Researcher: The binder, an antibody Fv, covers a patch of helices and connecting loops on a DUF1858 domain-containing protein from Planctomycetia.

The target sequence is: MMCDLDTSIPDWIIEHPETTRVFVDLGLDVHCGGKSLEYVCQHQGLSPPAVLQQLWAAVNQAAAQRTEPGSDN

The starting design is: VH: EVQLVQSGAEVKKPGESLKISCKGSGYTFTVRRIGWVRQMPGKGLEWMGYIHPYDSDTRYSEKFKVQVTISADKSISTAYLQWSSLKASDTAMYYCARGLSSDISDNGKVVWGQGTLVTVSS VL: DIVMTQTPLSLSVTPGQPASISCRSSQSVYDDDYGNLLHWYLQKPGQSPQLLIYEASNRYSGVPDRFSGSGSGTDFTLKISRVEAEDVGVYYCMQTYDYPPTFGQGTKVEIK

This is the structural model for those sequences.
């Protein structure tokens, strides 16, 4: 399932739990379930495309860490 | 620390152009919008508009939308407020601000620039 | 635009006494997701505005507990339990419920 600006913050966190830290660090309300990420960003003075970029960076970094060979020590 | 540092005071004549600046530091400049607020001498605060520096998405208060231009240069972490033709009624203190709403995280602090006094007189 | 009306516009207070400032909005500023989008700022003489109270009742970081906010919908109050010399300045309420954000006229607080 591909998350985007129309996806709620709770749904982002369900699909990609590693994004929780990004939302908290930006001061976003992680319980705003009836609203899109874009809506919440606009209400909190954040650039929606800039936030989206940060979210995918966190997702991609977490995916790379999960696939590292020999990390099971 | 998060800081917004504005350009210095200006003394101008009616009809002249002006561009004042607001440089952000201590945070990721492109992630948060920068707003502009006017305060006329002895008067209250008036919201003028904002810009999202990432993509230059701007929004103006209707009162100001033909009076000023808001812009940004994200490569130098700077927002601008610009007049093409100043009027005496533009005499005011101008503030840039970030997080004018209730942003309470460590990186979401409410921050105001120190203000830029613009004086327009014959 | 949402009109924000402050009363009184000027207030002279004996040091150590309480002060109360009212702010009324021309329409509700209550949001189902965010609560009351009404904030209080202080502008001390010669300084930029500083946030005191956000979302009607939450003290911003570093703000003394003698400041408190209350109210809902259209009627809001800022209270200072014991006014000190450093509290002198102009107090503004501001709504961020609907575009554009708007400020009240300001309430000048002085020590008498």
């Amino acid at each position: 399932m591909m998350c985007d600006l129309d996806t709620s913050i709770p749904d982002w966190i369900i699909e990609h739990p590693e994004t929780t830290r990004v939302f908290v660090d930006l001061g976003l309300d992680v319980h705003c379930g009836g609203k899109s990420l874009e809506y919440v960003c606009q209400h909190q003075g954040l650039s929606p495309p800039a936030v989206l970029q940060q979210l995918w960076a966190a997702v991609n970094q977490a995916a790379a860490q999960r696939t590292e060979p020999g990390s099971d020590n | 620390e998060v800081q917004l540092v504005q350009s210095g005071a200006e003394v101008k004549k009616p009809g002249e152009s002006l561009k004042i600046s607001c440089k952000g530091s201590g945070y990721t400049f492109t992630v948060r919008r920068i707003g502009w607020v006017r305060q006329m001498p002895g008067k209250g605060l008036e919201w003028m508009g904002y810009i999202h520096p990432y993509d230059s998405d701007t929004r103006y208060s209707e009162k100001f939308k033909v009076q000023v231009t808001i812009s940004a240069d994200k490569s130098i972490s700077t927002a601008y407020l610009q007049w093409s033709s100043l009027k005496a009624s533009d005499t005011a203190m101008y503030y840039c601000a970030r997080g004018l709403s209730s942003d309470i995280s460590d990186n979401g602090k409410v921050v105001w620039g120190q203000g830029t006094l613009v004086t327009v007189s014959s | 635009d949402i009109v924000m009306t402050q009363t009184p516009l000027s207030l002279s207070v004996t040091p150590g006494q309480p002060a109360s400032i009212s702010c009324r909005s021309s329409q509700s500023v209550y949001d189902d997701d965010y609560g009351n989008l009404l904030h209080w700022y202080l502008q001390k003489p010669g300084q930029s505005p500083q946030l005191l109270i956000y979302e009607a009742s939450n003290r911003y970081s570093g703000v003394p507990d003698r400041f408190s906010g209350s109210g809902s919908g259209t009627d809001f109050t800022l209270k200072i339990s014991r006014v000190e010399a450093e509290d002198v300045g102009v107090y503004y309420c501001m709504q961020t419920y609907d575009y554009p954000p708007t400020f009240g006229q300001g309430t000048k607080v002085e020590i008498k």

Modeller: The structures are computed rather than measured, so read every effect on binding as a prediction. H: and L: mark the binder's heavy and light chains, and residues without a prefix belong to the target. Numbering runs sequentially along each chain.

Researcher: The first candidate is H:S101T, in CDR-H3, where the serine only grazes His43. How does it fare against the starting design?

Modeller: It is predicted to fare about equally, so the start remains the running best. Threonine also just brushes His43, and its extra methyl group seems to add little.

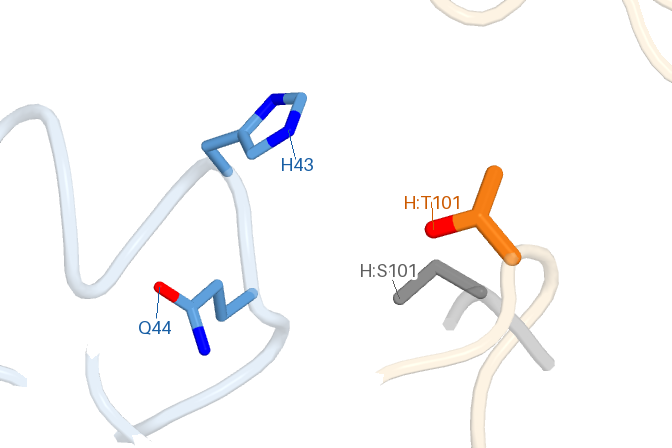
H:S101T near His43 and Gln44, with the old side chain gray, the new one orange and target residues blue. Here and below, any dashes link polar atoms that lie close in one sampled model; some don't hold up in repeat predictions, and the text doesn't count them.

Researcher: H:Ser101 stays, then. In CDR-L1, L:Tyr34 rests against Tyr39 and His43. Is L:Y34M predicted to be an improvement?

Modeller: No, a step backward. No reliable pose emerges for it, but a flexible methionine may be a poor replacement for a flat ring lying against other rings.

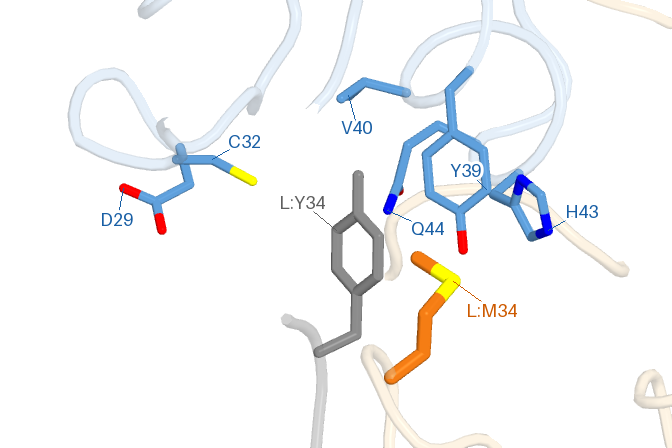
L:Y34M with nearby target residues, including Tyr39, Val40 and His43.

Researcher: In CDR-H1, H:Arg32 hydrogen-bonds to the Leu26 backbone and lies against Leu46. What does H:R32Y do to binding?

Modeller: Nothing notable; predicted binding holds steady, and the arginine stays. Tyrosine keeps the Leu46 contact but lacks the bond to Leu26. Meanwhile H:Val31 meets Leu46, H:Ile104 meets Gln44, and H:Ser105 forms a backbone hydrogen bond with His43, so gains may offset the loss.

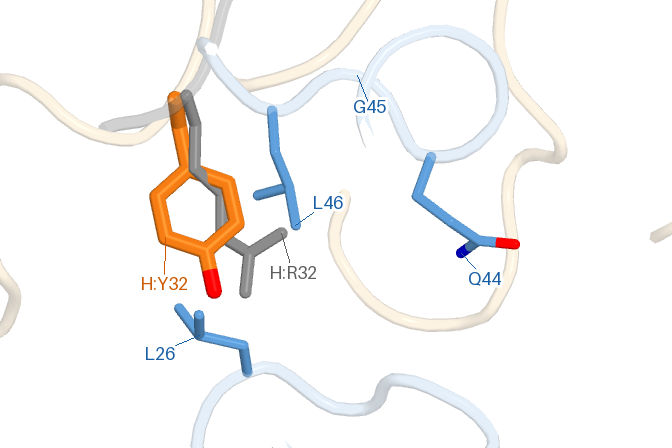
H:R32Y beside Leu26, Gln44, Gly45 and Leu46.

Researcher: L:Y34H returns to the tyrosine that touches Tyr39 and His43. Is it a help, a hindrance, or neither?

Modeller: A predicted hindrance, again with an uncertain pose. Histidine is aromatic but smaller and more polar. Together with the methionine result, this suggests that the site prefers tyrosine's broad ring.

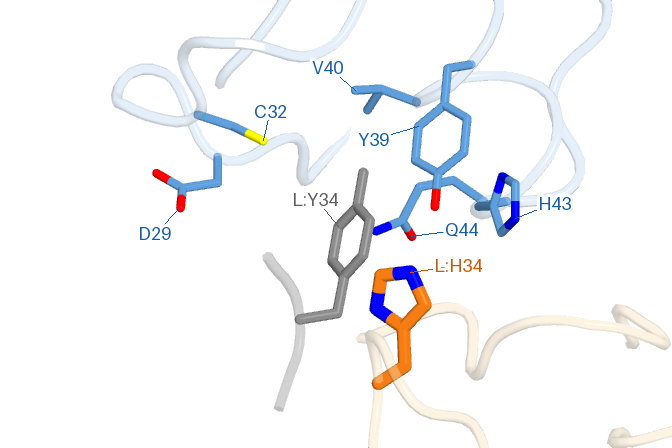
L:Y34H with surrounding target residues, including Cys32, Tyr39 and His43.

Researcher: In CDR-H2, H:Tyr54 covers Pro49 and Ala50 and hydrogen-bonds to Gln53. Does the H:Y54D candidate bind more tightly than the running best?

Modeller: No, less tightly, by prediction. Its placement is unresolved, but a short, charged aspartate probably cannot cover that nonpolar patch as a ring does.

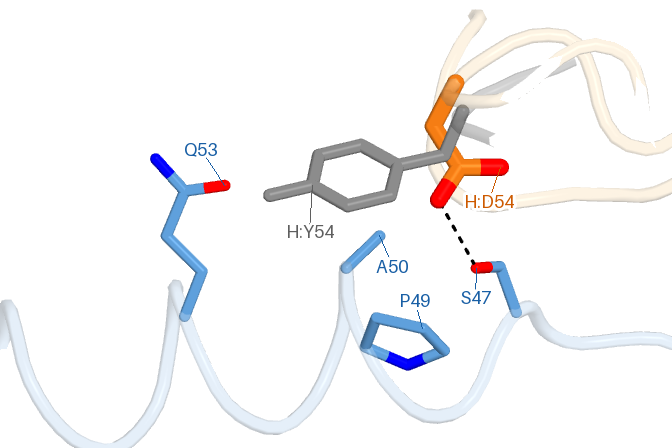
H:Y54D near Ser47, Pro49, Ala50 and Gln53.

Researcher: Its neighbour H:Asp55 makes only glancing contact with Pro49. How does H:D55V fare?

Modeller: It is predicted to fare worse, leaving the starting design in place. There is no dependable pose, and so slight an original contact does not explain the decline.

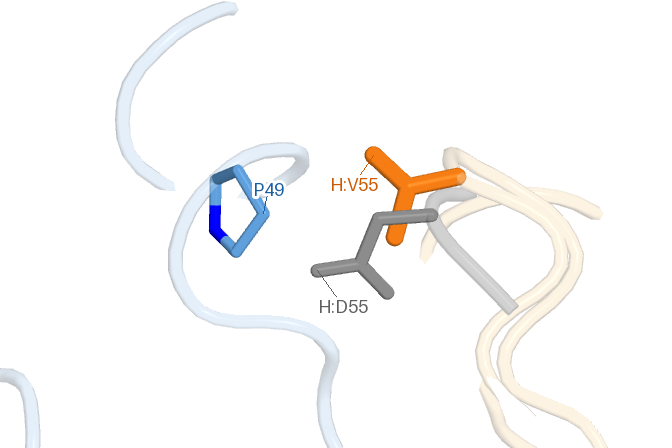
H:D55V next to Pro49.

Researcher: In the same loop, H:His52 sits against Leu46 and Ser47. Is H:H52M predicted to improve on the running best?

Modeller: Yes, an improvement, and it is carried forward. Methionine keeps the Ser47 contact while the binder shifts. H:Thr28 gains a hydrogen bond to Gln54 and H:Val31 settles against Leu46 and Ala50, although H:Arg33 loses its original contacts with Gln42 and Gly45. The flexible side chain may allow a better overall seating.

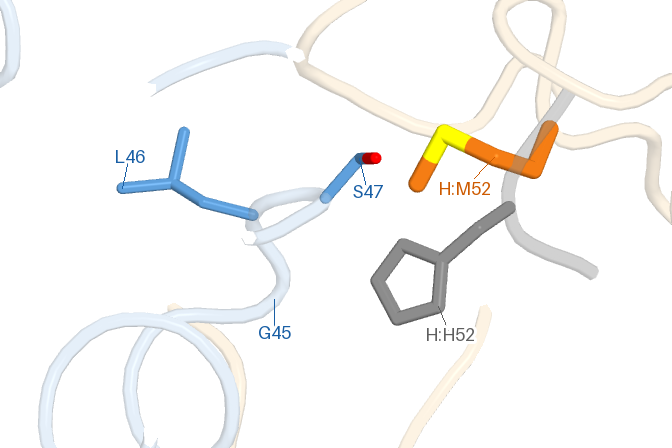
H:H52M beside Gly45, Leu46 and Ser47.

Researcher: In CDR-H3, H:Asp103 has no lasting contact with the target. What does H:D103H do?

Modeller: It strengthens predicted binding and joins the running best. The histidine makes no consistent contact in this candidate either. However, H:Ser105 gains a hydrogen bond to the His43 backbone and H:Asp106 meets Gln44, while H:Ile104 leaves His43. The benefit looks indirect, perhaps through the loop's shape or reduced negative charge.

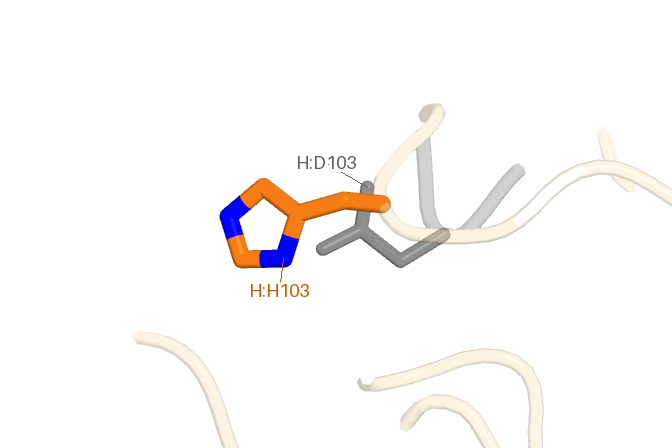
H:D103H, with no target residue close enough to draw.

Researcher: H:Asn107 also lacks a regular partner on the target. What is your verdict on H:N107G?

Modeller: A large hindrance, as modelled. L:Asp33 gains a salt bridge to Lys35 and contacts with Tyr39, but H:Val31 leaves Val51, and hydrogen bonds vanish from H:Arg33 to Gly45 and from H:Ser105 to His43. Glycine allows more backbone freedom and may loosen CDR-H3.

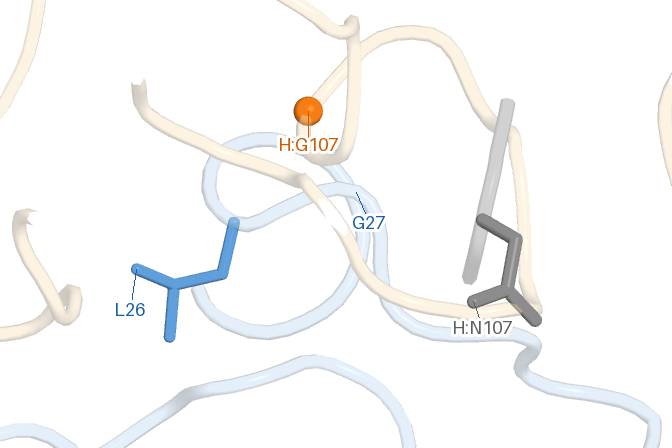
H:N107G near Leu26 and Gly27, with the old binder laid onto the new pose.

Researcher: H:Asp106 leans on Gln44 in the running best. Does the H:D106E candidate bind more tightly?

Modeller: No, it is expected to bind far less tightly. Glutamate finds no stable contact, and the same Val51, Gly45 and His43 interactions disappear, despite gains at Leu46, Gly27 and Lys35. The charge is unchanged, so the extra length is the likely problem.

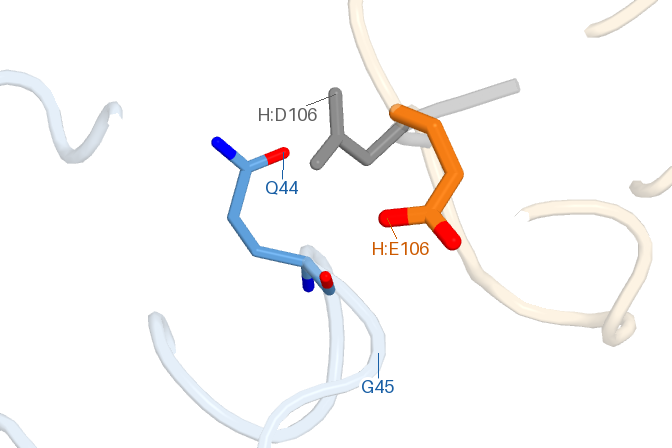
H:D106E beside Gln44 and Gly45.

Researcher: In CDR-H1, H:Thr28 touches Gln54 and hydrogen-bonds to it. How does H:T28D fare?

Modeller: It fares better in the predictions and becomes the running best. Aspartate keeps the hydrogen bond, and the binder shifts so that H:Arg33 recovers its original hold on Gln42 and Gly45. Some contacts go, including the bond from H:Arg32 to the Gln44 backbone. A carboxylate is a good acceptor for glutamine's amide, though the reseating may matter as much.

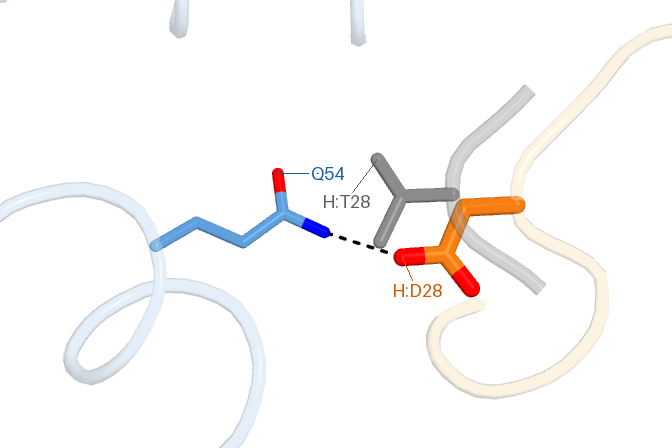
H:T28D next to Gln54.

Researcher: H:Ser102 now hydrogen-bonds with the His43 backbone, partly through its own backbone. Is H:S102F predicted to be an improvement?

Modeller: No, a large step backward. Phenylalanine does not stay in contact with the target, and H:Arg33 loses Gln42 and Gly45, although H:Ile104 reaches Gly45 and H:Ser105 bonds to His43. The ring is probably too bulky for such a close approach between backbones.

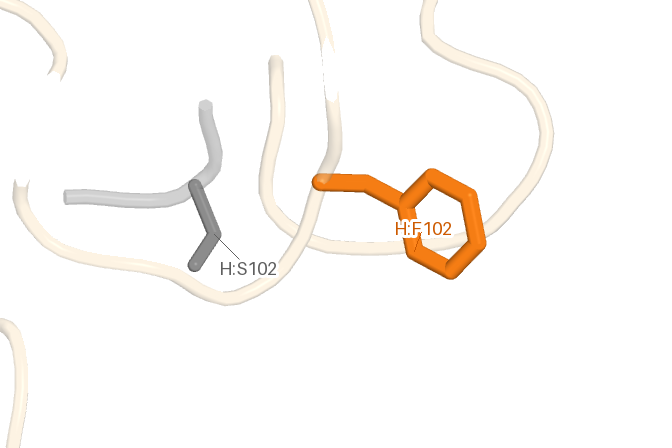
H:S102F, with the old binder laid onto the new pose and no target residue near enough to draw.

Researcher: H:Gly108 lightly brushes Gly27. What does H:G108N do to binding?

Modeller: It weakens computed binding. Asparagine finds no steady partner and the binder moves, gaining contacts at Val51, Gln44 and Gly45 but losing those of H:Asp28 with Gln54 and H:Arg33 with Gln42 and Gly45. The loop may need glycine's small size or backbone flexibility here.

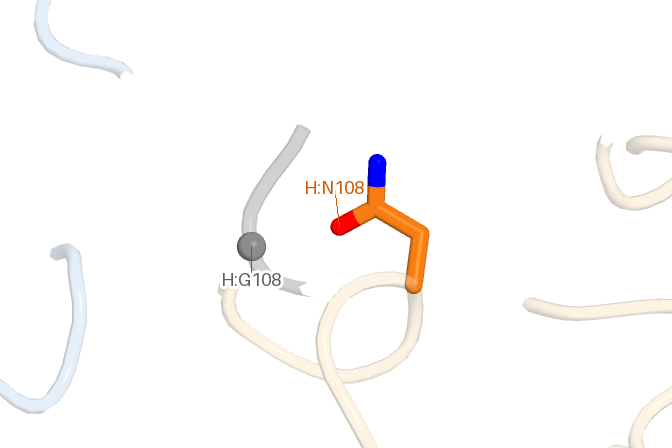
H:G108N, with the old binder overlaid on the new pose and no target residue within drawing range.

Researcher: By now H:Ser101 lies against Gln44. Is the substitution H:S101N a help, a hindrance, or neither?

Modeller: A predicted hindrance. Asparagine only skims His43, and neighbouring H:Ser102 loses its hydrogen bonds to that residue. Threonine was tolerated in the starting design, so a compact hydroxyl side chain may fit where a longer amide disturbs the loop.

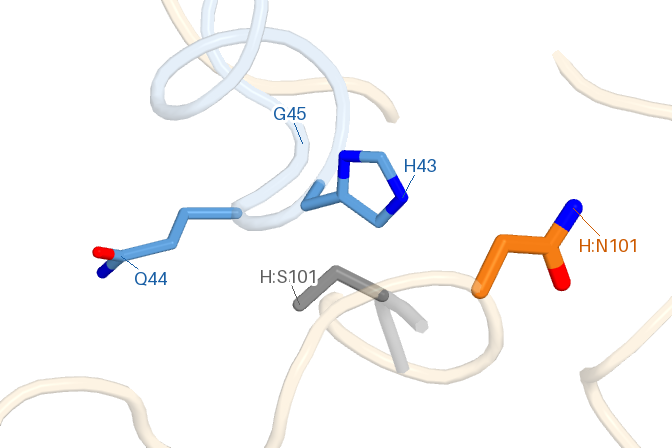
H:S101N near His43, Gln44 and Gly45.

Researcher: H:Arg32 bonds to the Leu26 backbone and touches Leu46, as at the start. Does the H:R32F candidate bind more tightly than the running best?

Modeller: Yes, more tightly, as modelled, and it is kept. Phenylalanine nestles against Leu26 and Leu46. H:Ser101 gains a hydrogen bond to the Gln44 backbone and H:His103 gains one to Asp29, while H:Ser102 trades a hydrogen bond for packing against His43. A nonpolar ring plausibly suits the leucines. Tyrosine brought no clear gain here, but that was in the starting design, so the difference could reflect either its hydroxyl or the intervening substitutions.

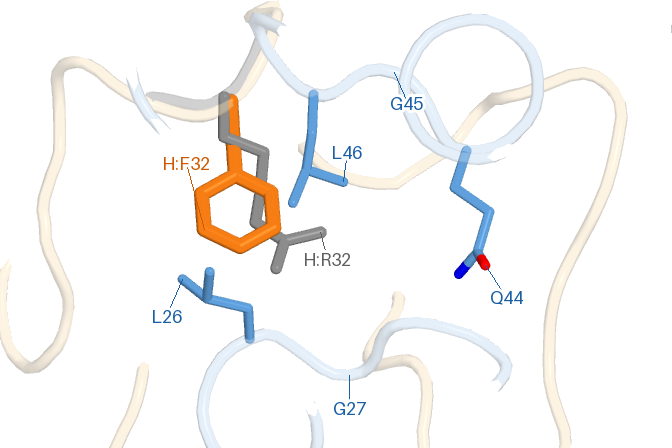
H:R32F with nearby target residues, including Leu26, Gln44 and Leu46.

Researcher: Which design comes out best overall?

Modeller: The one combining H:H52M, H:D103H, H:T28D and H:R32F. It is predicted to be far better than the start, with a confidently modelled interface.

Its sequence is: VH: EVQLVQSGAEVKKPGESLKISCKGSGYDFTVFRIGWVRQMPGKGLEWMGYIMPYDSDTRYSEKFKVQVTISADKSISTAYLQWSSLKASDTAMYYCARGLSSHISDNGKVVWGQGTLVTVSS VL: DIVMTQTPLSLSVTPGQPASISCRSSQSVYDDDYGNLLHWYLQKPGQSPQLLIYEASNRYSGVPDRFSGSGSGTDFTLKISRVEAEDVGVYYCMQTYDYPPTFGQGTKVEIK

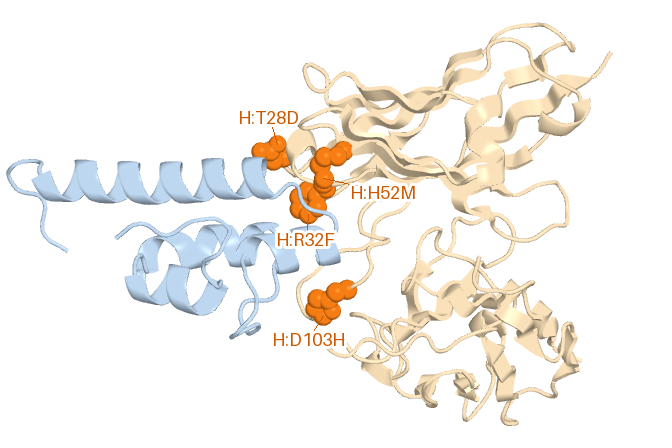
The whole final complex, with the target pale blue, the binder pale orange and the side chains that differ from the start as orange spheres.

Researcher: What does this target want from a binder?

Modeller: The predictions favor nonpolar side chains over its nonpolar patches: H:Phe32 on Leu26 and Leu46, H:Val31 on Leu46 and Ala50, and flexible H:Met52 by Leu46 and Ser47. They also favor broad tyrosine rings, with H:Tyr54 covering Pro49 and Ala50 while bonding to Gln53, and L:Tyr34 against Tyr39 and His43.

The target's exposed backbone from Gln42 to Ser47 takes hydrogen bonds from H:Val31, H:Arg33, H:His103 and the small residues H:Ser101 and H:Ser102. Around that stretch, H:Ser105 bonds to Gly27 and Gln44, and carboxylates find partners, H:Asp28 with Gln54 and L:Asp33 with Lys35. H:Val31, H:Arg33, H:Ser105 and L:Asp33 are never varied, so their roles rest on modelled contacts alone.

The predictions argue against shrinking those tyrosines, putting valine at H:Asp55, or placing an amide at H:Ser101 or a bulky ring at H:Ser102. They also favor keeping H:Asp106, H:Asn107 and H:Gly108, which touch the target little but may hold CDR-H3 in the shape that fits it.